Engineer: The target is an AraC family transcriptional regulator from Bifidobacterium longum, possibly a single domain of it: MFDASGMRLIRMNMLLFEMLCHIDDAWTIDDSKESATSSTGDIQRITDYMSAHFASGITIVEIAQQFGYSREYFSRMFKRCSGVTPDQYLTEIRLQSSVDDLLNGDFTIAQVAERNGFSHPRSLARAFAARFGMTPVVFRRHYRVGSGDAGER

The starting design is a 70-residue minibinder: SEKERLEILIKAAKALLDENNEIGEAAEKAYEKGEISQQDYLKIMLAYQWNNYRQTAYLKSLEKRYKKLQ

In silico complex, binder last:
């Protein structure tokens, strides 16, 4: 059966990718002036922090400050080590959590946005359209099992 | 050396991306056979697509860094 093992395989691949990024970061520390601060093993701690706090509406500036980085350095370091900007990463985890709420919860679109750290339903809708090519309402209607119900409110 | 470190990182990144693509292909086949639900397939594909995007972007970044050493 593919179901549970498929997600486990993807999670394992993701963890190995994060380890690869850690190795890259460690090697860059050895070669750069900035490595003297020894705070550069932080990428996993930063992504753990994002995963724990994405729903609170936390901003990239606040995250950078939490770990003692300037916004500019944080963005460069994060992208080099993870392949994406911190903004892209945070938006994606908010979106993936939003999908779960849309499909498995009894929440309005406004509630889904608030629960997942989007400032407004419009922000959720914009991110949703960019990622999925459709609105959250259309997405829920299309993918929700047994749904004849319109959860548009 | 930086060149050697980048060669190792590129090789590993390519292997991880290939493995992720294989997992995505296997999930699609399982869904077509009815072995997983539409919602489970959707969750797997969301994770796969994000992982693919990150790893592709990272690999491109590594290749650019390597090219600058040439």
């Amino acid at each position: 059966m593919f179901d549970a093992s498929g997600m486990r395989l993807i999670r394992m691949n993701m963890l190995l990718f994060e380890m690869l990024c850690h190795i890259d970061d460690a090697w860059t520390i050895d070669d750069s002036k900035e490595s003297a601060t020894s705070s550069t093993g932080d990428i996993q701690r930063i992504t753990d922090y994002m995963s724990a706090h994405f729903a609170s509406g936390i901003t990239i500036v606040e995250i950078a400050q939490q770990f003692g980085y300037s916004r500019e350095y944080f963005s460069r370091m994060f992208k080099r080590c993870s392949g994406v900007t911190p903004d892209q990463y945070l938006t994606e985890i908010r979106l993936q959590s939003s999908v779960d709420d849309l499909l498995n919860g009894d929440f309005t679109i406004a509630q889904v946005a608030e629960r997942n750290g989007f400032s407004h339903p419009r922000s959720l809708a914009r991110a949703f359209a960019a990622r999925f090519g459709m609105t959250p309402v259309v997405f829920r209607r299309h993918y929700r099992v047994g749904s004849g119900d319109a959860g548009e409110r | 050396s930086e060149k050697e470190r980048l060669e190792i990182l590129i090789k590993a990144a390519k292997a991880l991306l290939d493995e992720n693509n294989e997992i995505g292909e296997a999930a699609e086949k399982a869904y077509e056979k009815g072995e997983i639900s539409q919602q489970d397939y959707l969750k797997i594909m969301l994770a796969y697509q994000w992982n693919n995007y990150r790893q592709t972007a990272y690999l491109k970044s590594l290749e650019k860094r390597y090219k600058k050493l040439q």

Where does it sit?

Analyst: Its two helices cover a largely helical surface. The first runs past target F2, I10, N13, L20 and W27. The second extends from target F139 and Y143, past V99, R131 and V84, to F17 and D24. These structures and all the outcomes come from prediction, with no binding measured.

Engineer: The first round edits the binder from L to E at position 9. Does it gain or lose affinity?

Analyst: It loses affinity, by prediction. In the first helix, binder L9 rests against target L20, D24 and W27. Glutamate reaches the same residues but brings a negative charge near D24, probably a poor exchange for a greasy side chain. Binder I8 also loses contact with target W27. The starting sequence remains the working design.

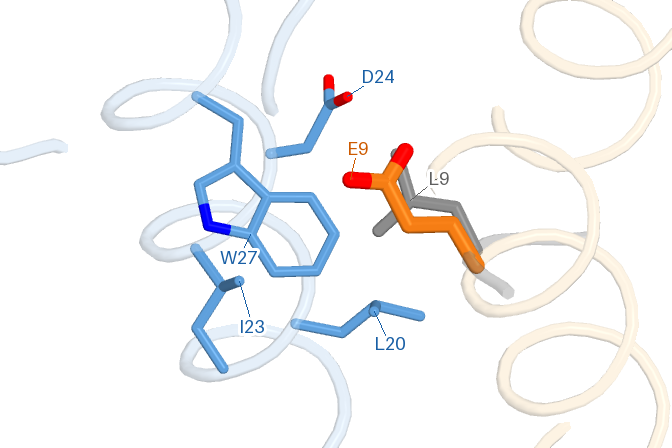
L to E at position 9, with the old side chain gray, the new one orange, and target L20, I23, D24 and W27 blue. Dashes in these pictures mark polar contacts in a single prediction; the description keeps to bonds found in a majority of the models.

Engineer: Would L to I at position 42 make a stronger or weaker candidate?

Analyst: Neither; the predictions look equivalent. Binder L42, in the second helix, touches target F139 and Y143. Isoleucine reaches only Y143, which suggests the F139 contact can be spared. Leucine stays.

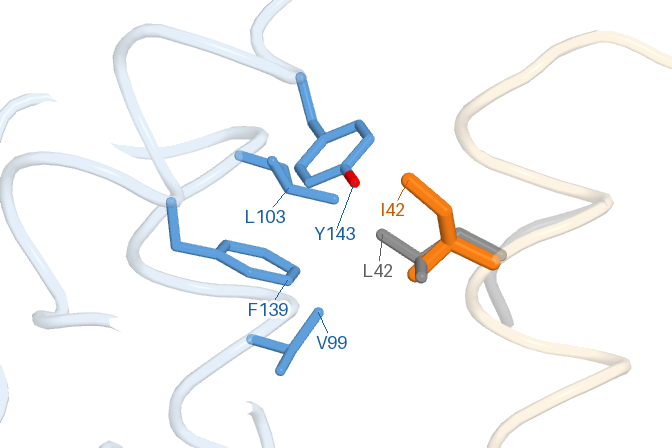
L to I at position 42, with target V99, L103, F139 and Y143.

Engineer: Do L to I at position 16 and L to D at position 46 together favour binding or disfavour it?

Analyst: They strongly disfavour it in the model. Isoleucine keeps the first-helix leucine's contacts with target N13, L16, F17 and L20. In the second helix, binder L46 lies against target V99 and F132. Aspartate gains a salt bridge and backbone hydrogen bond to target R131, but loses V99 and sits near the like charge of E92. Charge in that greasy spot is the likelier culprit, though the pairing leaves it unproven. Both edits are dropped.

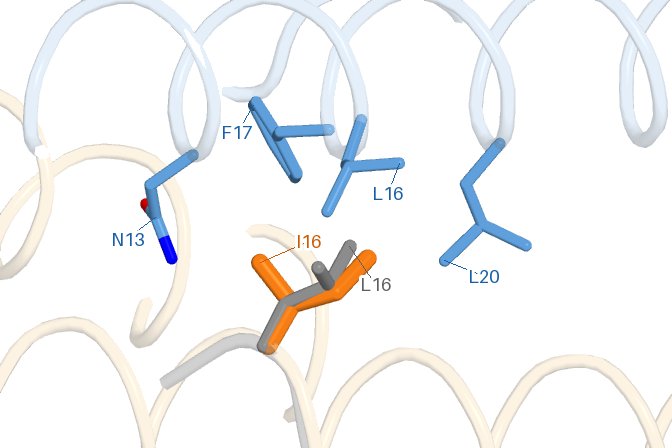
L to I at position 16, with target N13, L16, F17 and L20.

Engineer: Could L to M at position 46 boost binding?

Analyst: Yes, a boost is predicted. Methionine keeps leucine's contacts with target V99 and F132, reaches Q96, and adds a backbone hydrogen bond to R131. Aspartate has that bond too, so the advantage plausibly lies in a long, flexible, uncharged side chain filling the space. M46 enters the working design.

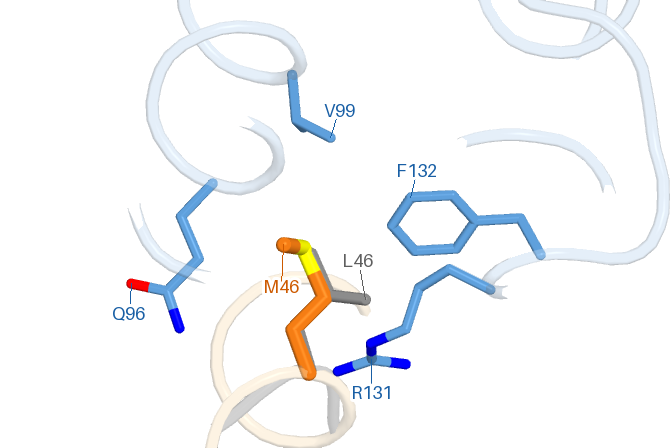
L to M at position 46, with target Q96, V99, R131 and F132.

Engineer: Does E to K at position 35 improve the fit?

Analyst: No, predicted binding is unchanged. Binder E35, in the loop between the helices, has no lasting target contact, and lysine only grazes target F2. The position seems too peripheral for charge reversal to matter, and glutamate stays.

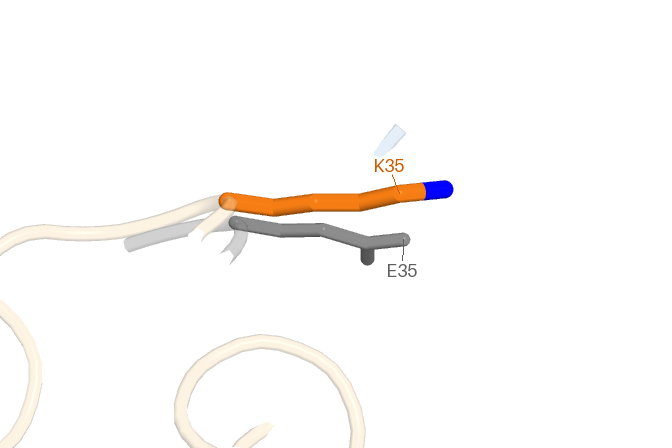
E to K at position 35, with no target residue near enough to show.

Engineer: Would Y to L at position 53 be worth keeping?

Analyst: Not especially; modelled binding hardly moves. Binder Y53, in the second helix, leans on target V84 and hydrogen-bonds to Q88. Leucine keeps only the V84 contact, so that bond appears dispensable. The working design retains tyrosine.

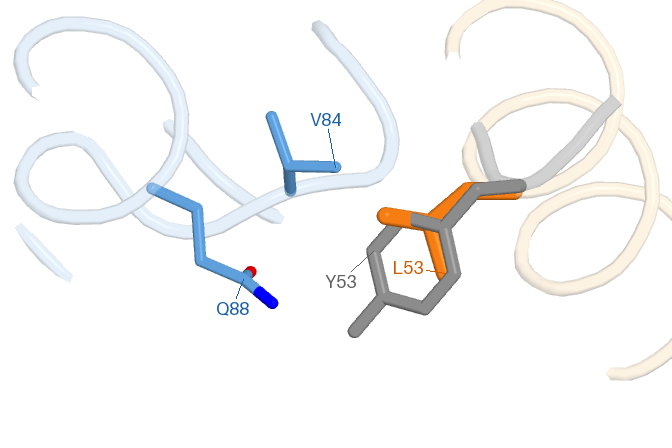
Y to L at position 53, with target V84 and Q88.

Engineer: With R to Y at position 54 and Q to S at position 55, is affinity gained or lost?

Analyst: A large loss is predicted. In the second helix, binder R54 lies against target F17 and V84, forms a salt bridge with E18 and hydrogen-bonds to the S82 backbone. Tyrosine trades all that for contact with S82 and Y89. Binder Q55 hydrogen-bonds to target N13 and touches F17, while the shorter serine keeps only F17. Losing these polar links probably explains the decline, but the edits' shares can't be separated. Neither is kept.

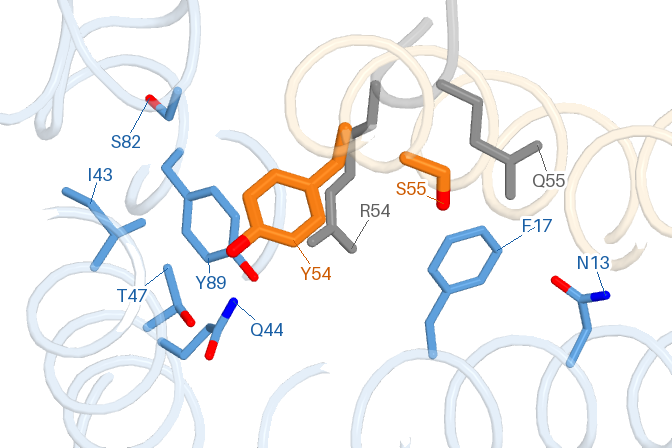
R to Y at position 54 and Q to S at position 55, with target residues including N13, F17, S82 and Y89.

Engineer: Is the candidate stronger or weaker with A to K at position 26?

Analyst: About equal, as computed. Alanine and lysine at this first-helix position both touch target F2, so the extra length and charge apparently find no new partner. Alanine stays.

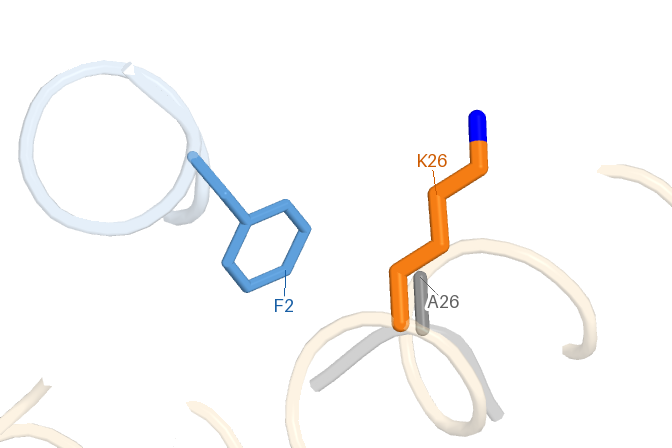
A to K at position 26, with target F2.

Engineer: Do I to K at position 36 and D to Y at position 40 favour binding?

Analyst: The prediction leans neither way. Binder I36, in the loop, touches target F2 and D3, while lysine keeps only F2. Binder D40, early in the second helix, just brushes target D3, whereas tyrosine rests against both F2 and D3. Binder I44 meanwhile loses F2. Contacts seem merely to be reshuffled, and the pair is left out.

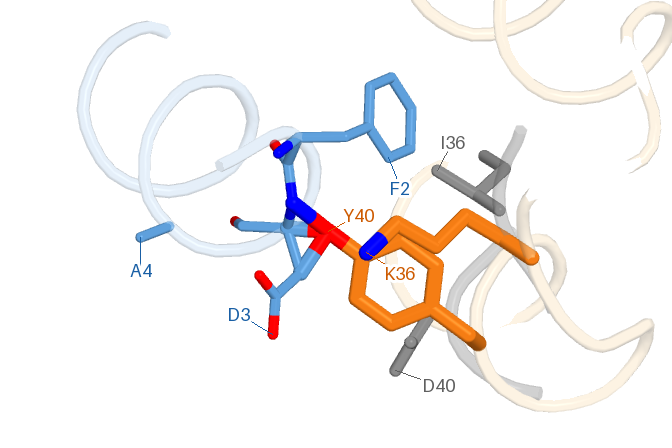
I to K at position 36 and D to Y at position 40, with target F2, D3 and A4.

Engineer: Could D to W at position 40 strengthen binding?

Analyst: No, it is expected to stay level. Tryptophan replaces aspartate's glancing contact with a ring lying against target D3, A4 and M7. Added contact here evidently need not help, and the contacts don't show why. Aspartate remains.

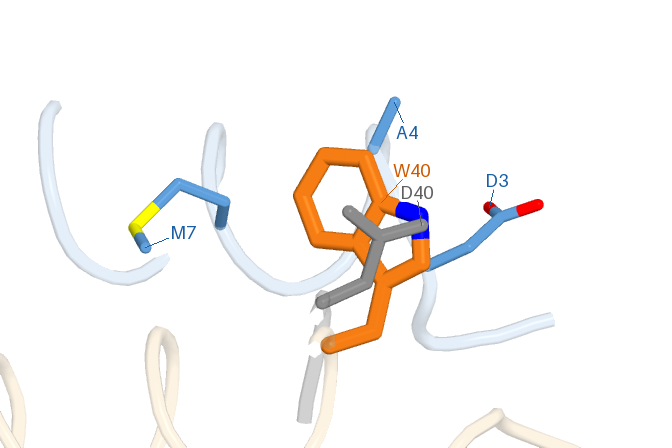
D to W at position 40, with target D3, A4 and M7.

Engineer: Does E to Y at position 19 improve complementarity?

Analyst: No, modelled binding is the same. Binder E19, in the first helix, hydrogen-bonds to target N13, and tyrosine rests against it instead. Binder N51 also gains a hydrogen bond to the target I10 backbone. These changes may offset one another. Glutamate stays.

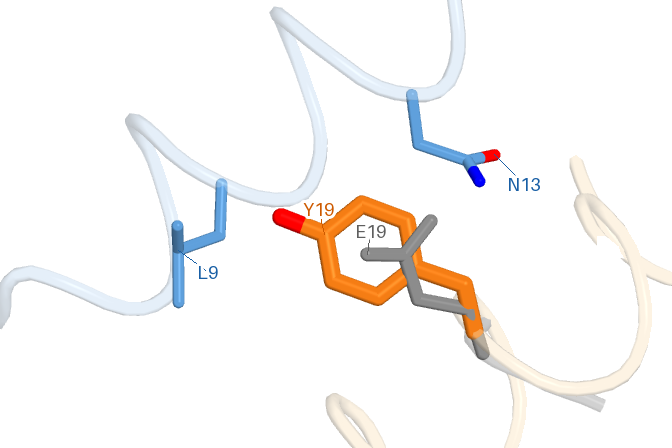
E to Y at position 19, with target L9 and N13.

Engineer: Is R to K at position 5 worth adopting?

Analyst: Not particularly; predicted binding is little changed. Near the start of the first helix, binder R5 lies against target W27 and hydrogen-bonds to its backbone. Lysine keeps the contact and swaps the bond for a salt bridge with target D31. Either long, positive side chain seems to serve, and arginine remains.

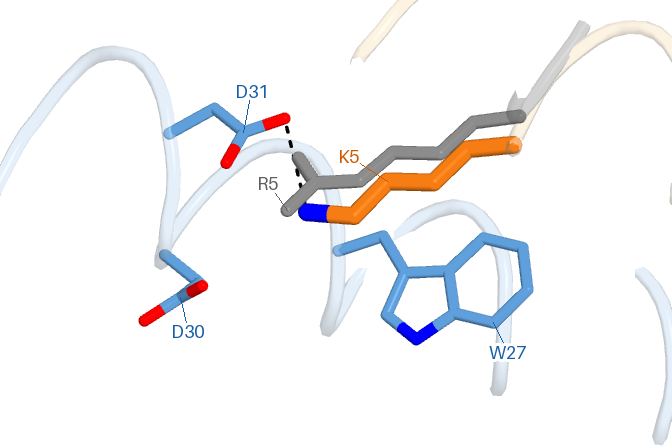
R to K at position 5, with target W27, D30 and D31.

Engineer: Does Q to M at position 49 gain or lose affinity?

Analyst: It is predicted to lose affinity. Binder Q49, in the second helix, hydrogen-bonds to target R131. Methionine is similar in size but lacks the amide, and makes only faint contact with R131. The arginine appears to want a polar partner here, so glutamine stays.

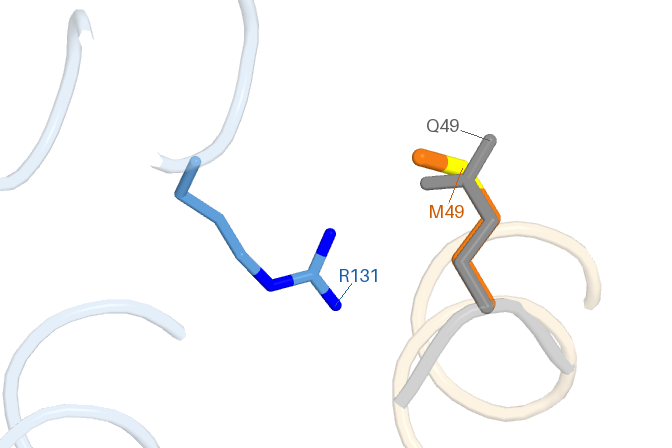
Q to M at position 49, with target R131.

Engineer: Would I to H at position 44 with A to Y at position 47 be stronger or weaker?

Analyst: Neither, the model suggests. Both lie in the second helix. Binder I44 touches target F2, M7 and I10, and histidine adds G6. Binder A47 touches target M7 and I10, and tyrosine extends to M14 and Q96. There seems to be room for the rings but no net reward, and neither is adopted.

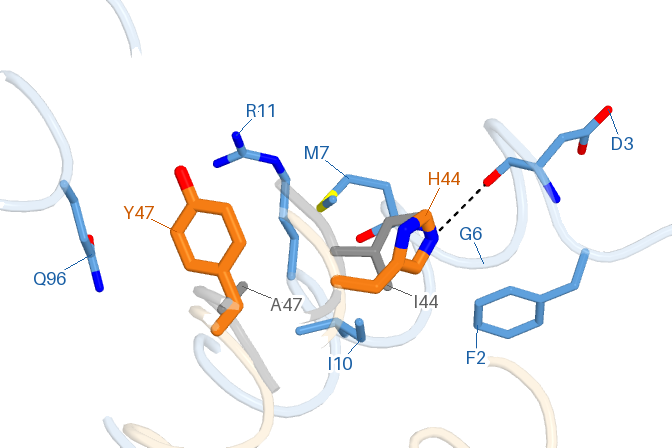
I to H at position 44 and A to Y at position 47, with target residues including G6, M7, I10 and Q96.

Engineer: Do I to Q at position 44 and L to M at position 62 favour or disfavour binding?

Analyst: They favour it, according to the prediction. Glutamine keeps isoleucine's contacts with target M7 and I10, gives up F2 and gains G6. Farther along the second helix, binder L62 only skims target D24, whereas methionine settles against L20, a suitably greasy partner.

Elsewhere, binder K43 gains a salt bridge with target D100, and binder Y58 reaches target C81 and G83. Binder I8, A12 and A26 lose their target contacts. The second helix may be seating better at some cost to the first, though neither edit can take the credit alone. Both join the working design.

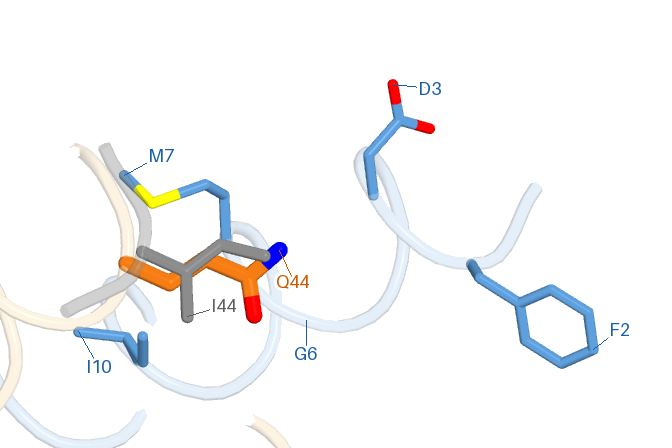
I to Q at position 44, with target F2, D3, G6, M7 and I10.

Engineer: Could N to F at position 20 boost binding?

Analyst: No, it is expected to reduce it. Binder N20, in the first helix, is only just in reach of target N13. Phenylalanine presses against I10 and N13, but binder I23 loses target I10, and binder R54 loses both target F17 and its salt bridge to E18. The bulky ring probably disturbs more useful contacts than it makes. Asparagine stays.

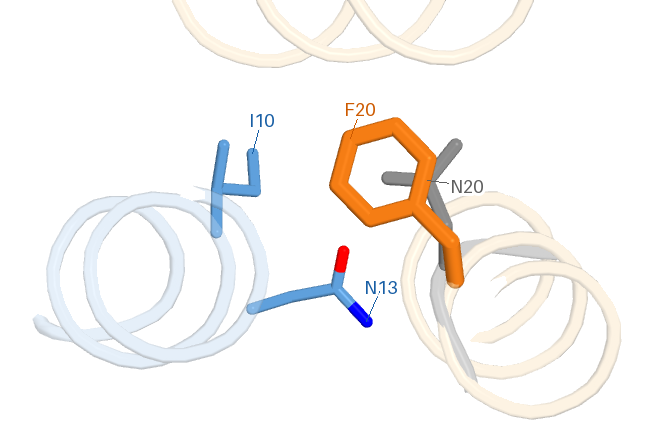
N to F at position 20, with target I10 and N13.

Engineer: Which design is best overall?

Analyst: The one carrying M46, Q44 and M62, which has a confidently modelled interface and is predicted to bind better than the start: SEKERLEILIKAAKALLDENNEIGEAAEKAYEKGEISQQDYLKQMMAYQWNNYRQTAYLKSMEKRYKKLQ

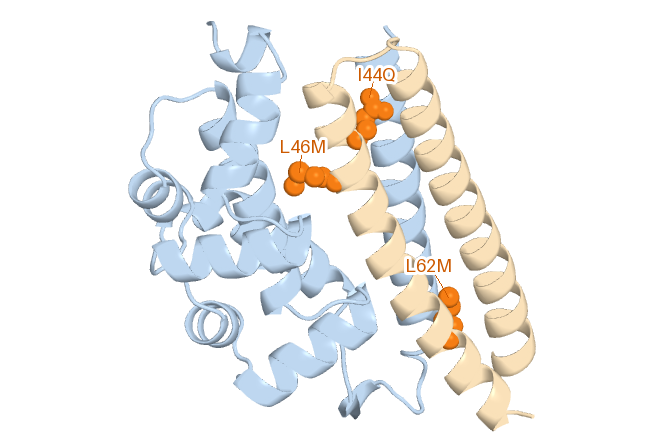
The final complex, with the target pale blue, the binder pale orange, and side chains that differ from the start as orange spheres.

Engineer: What does this target want from a binder?

Analyst: The predictions favour greasy side chains at binder 9, beside target L20, D24 and W27, and at binder 46, where methionine suits V99 and F132. They favour glutamine at binder 49 for target R131, and keeping binder R54 and Q55 together for target E18, S82 and N13. Binder Q44 and M62 are favoured as a pair. Binder W50 and Y58 also make broad aromatic contacts, though no edit tests them.

Binder positions 5, 19, 26, 35, 40, 42 and 53 tolerate the substitutions tried without predicted gain. The predictions argue against negative charge at binder 9 and probably 46, a nonpolar replacement at 49, and a bulky ring at 20.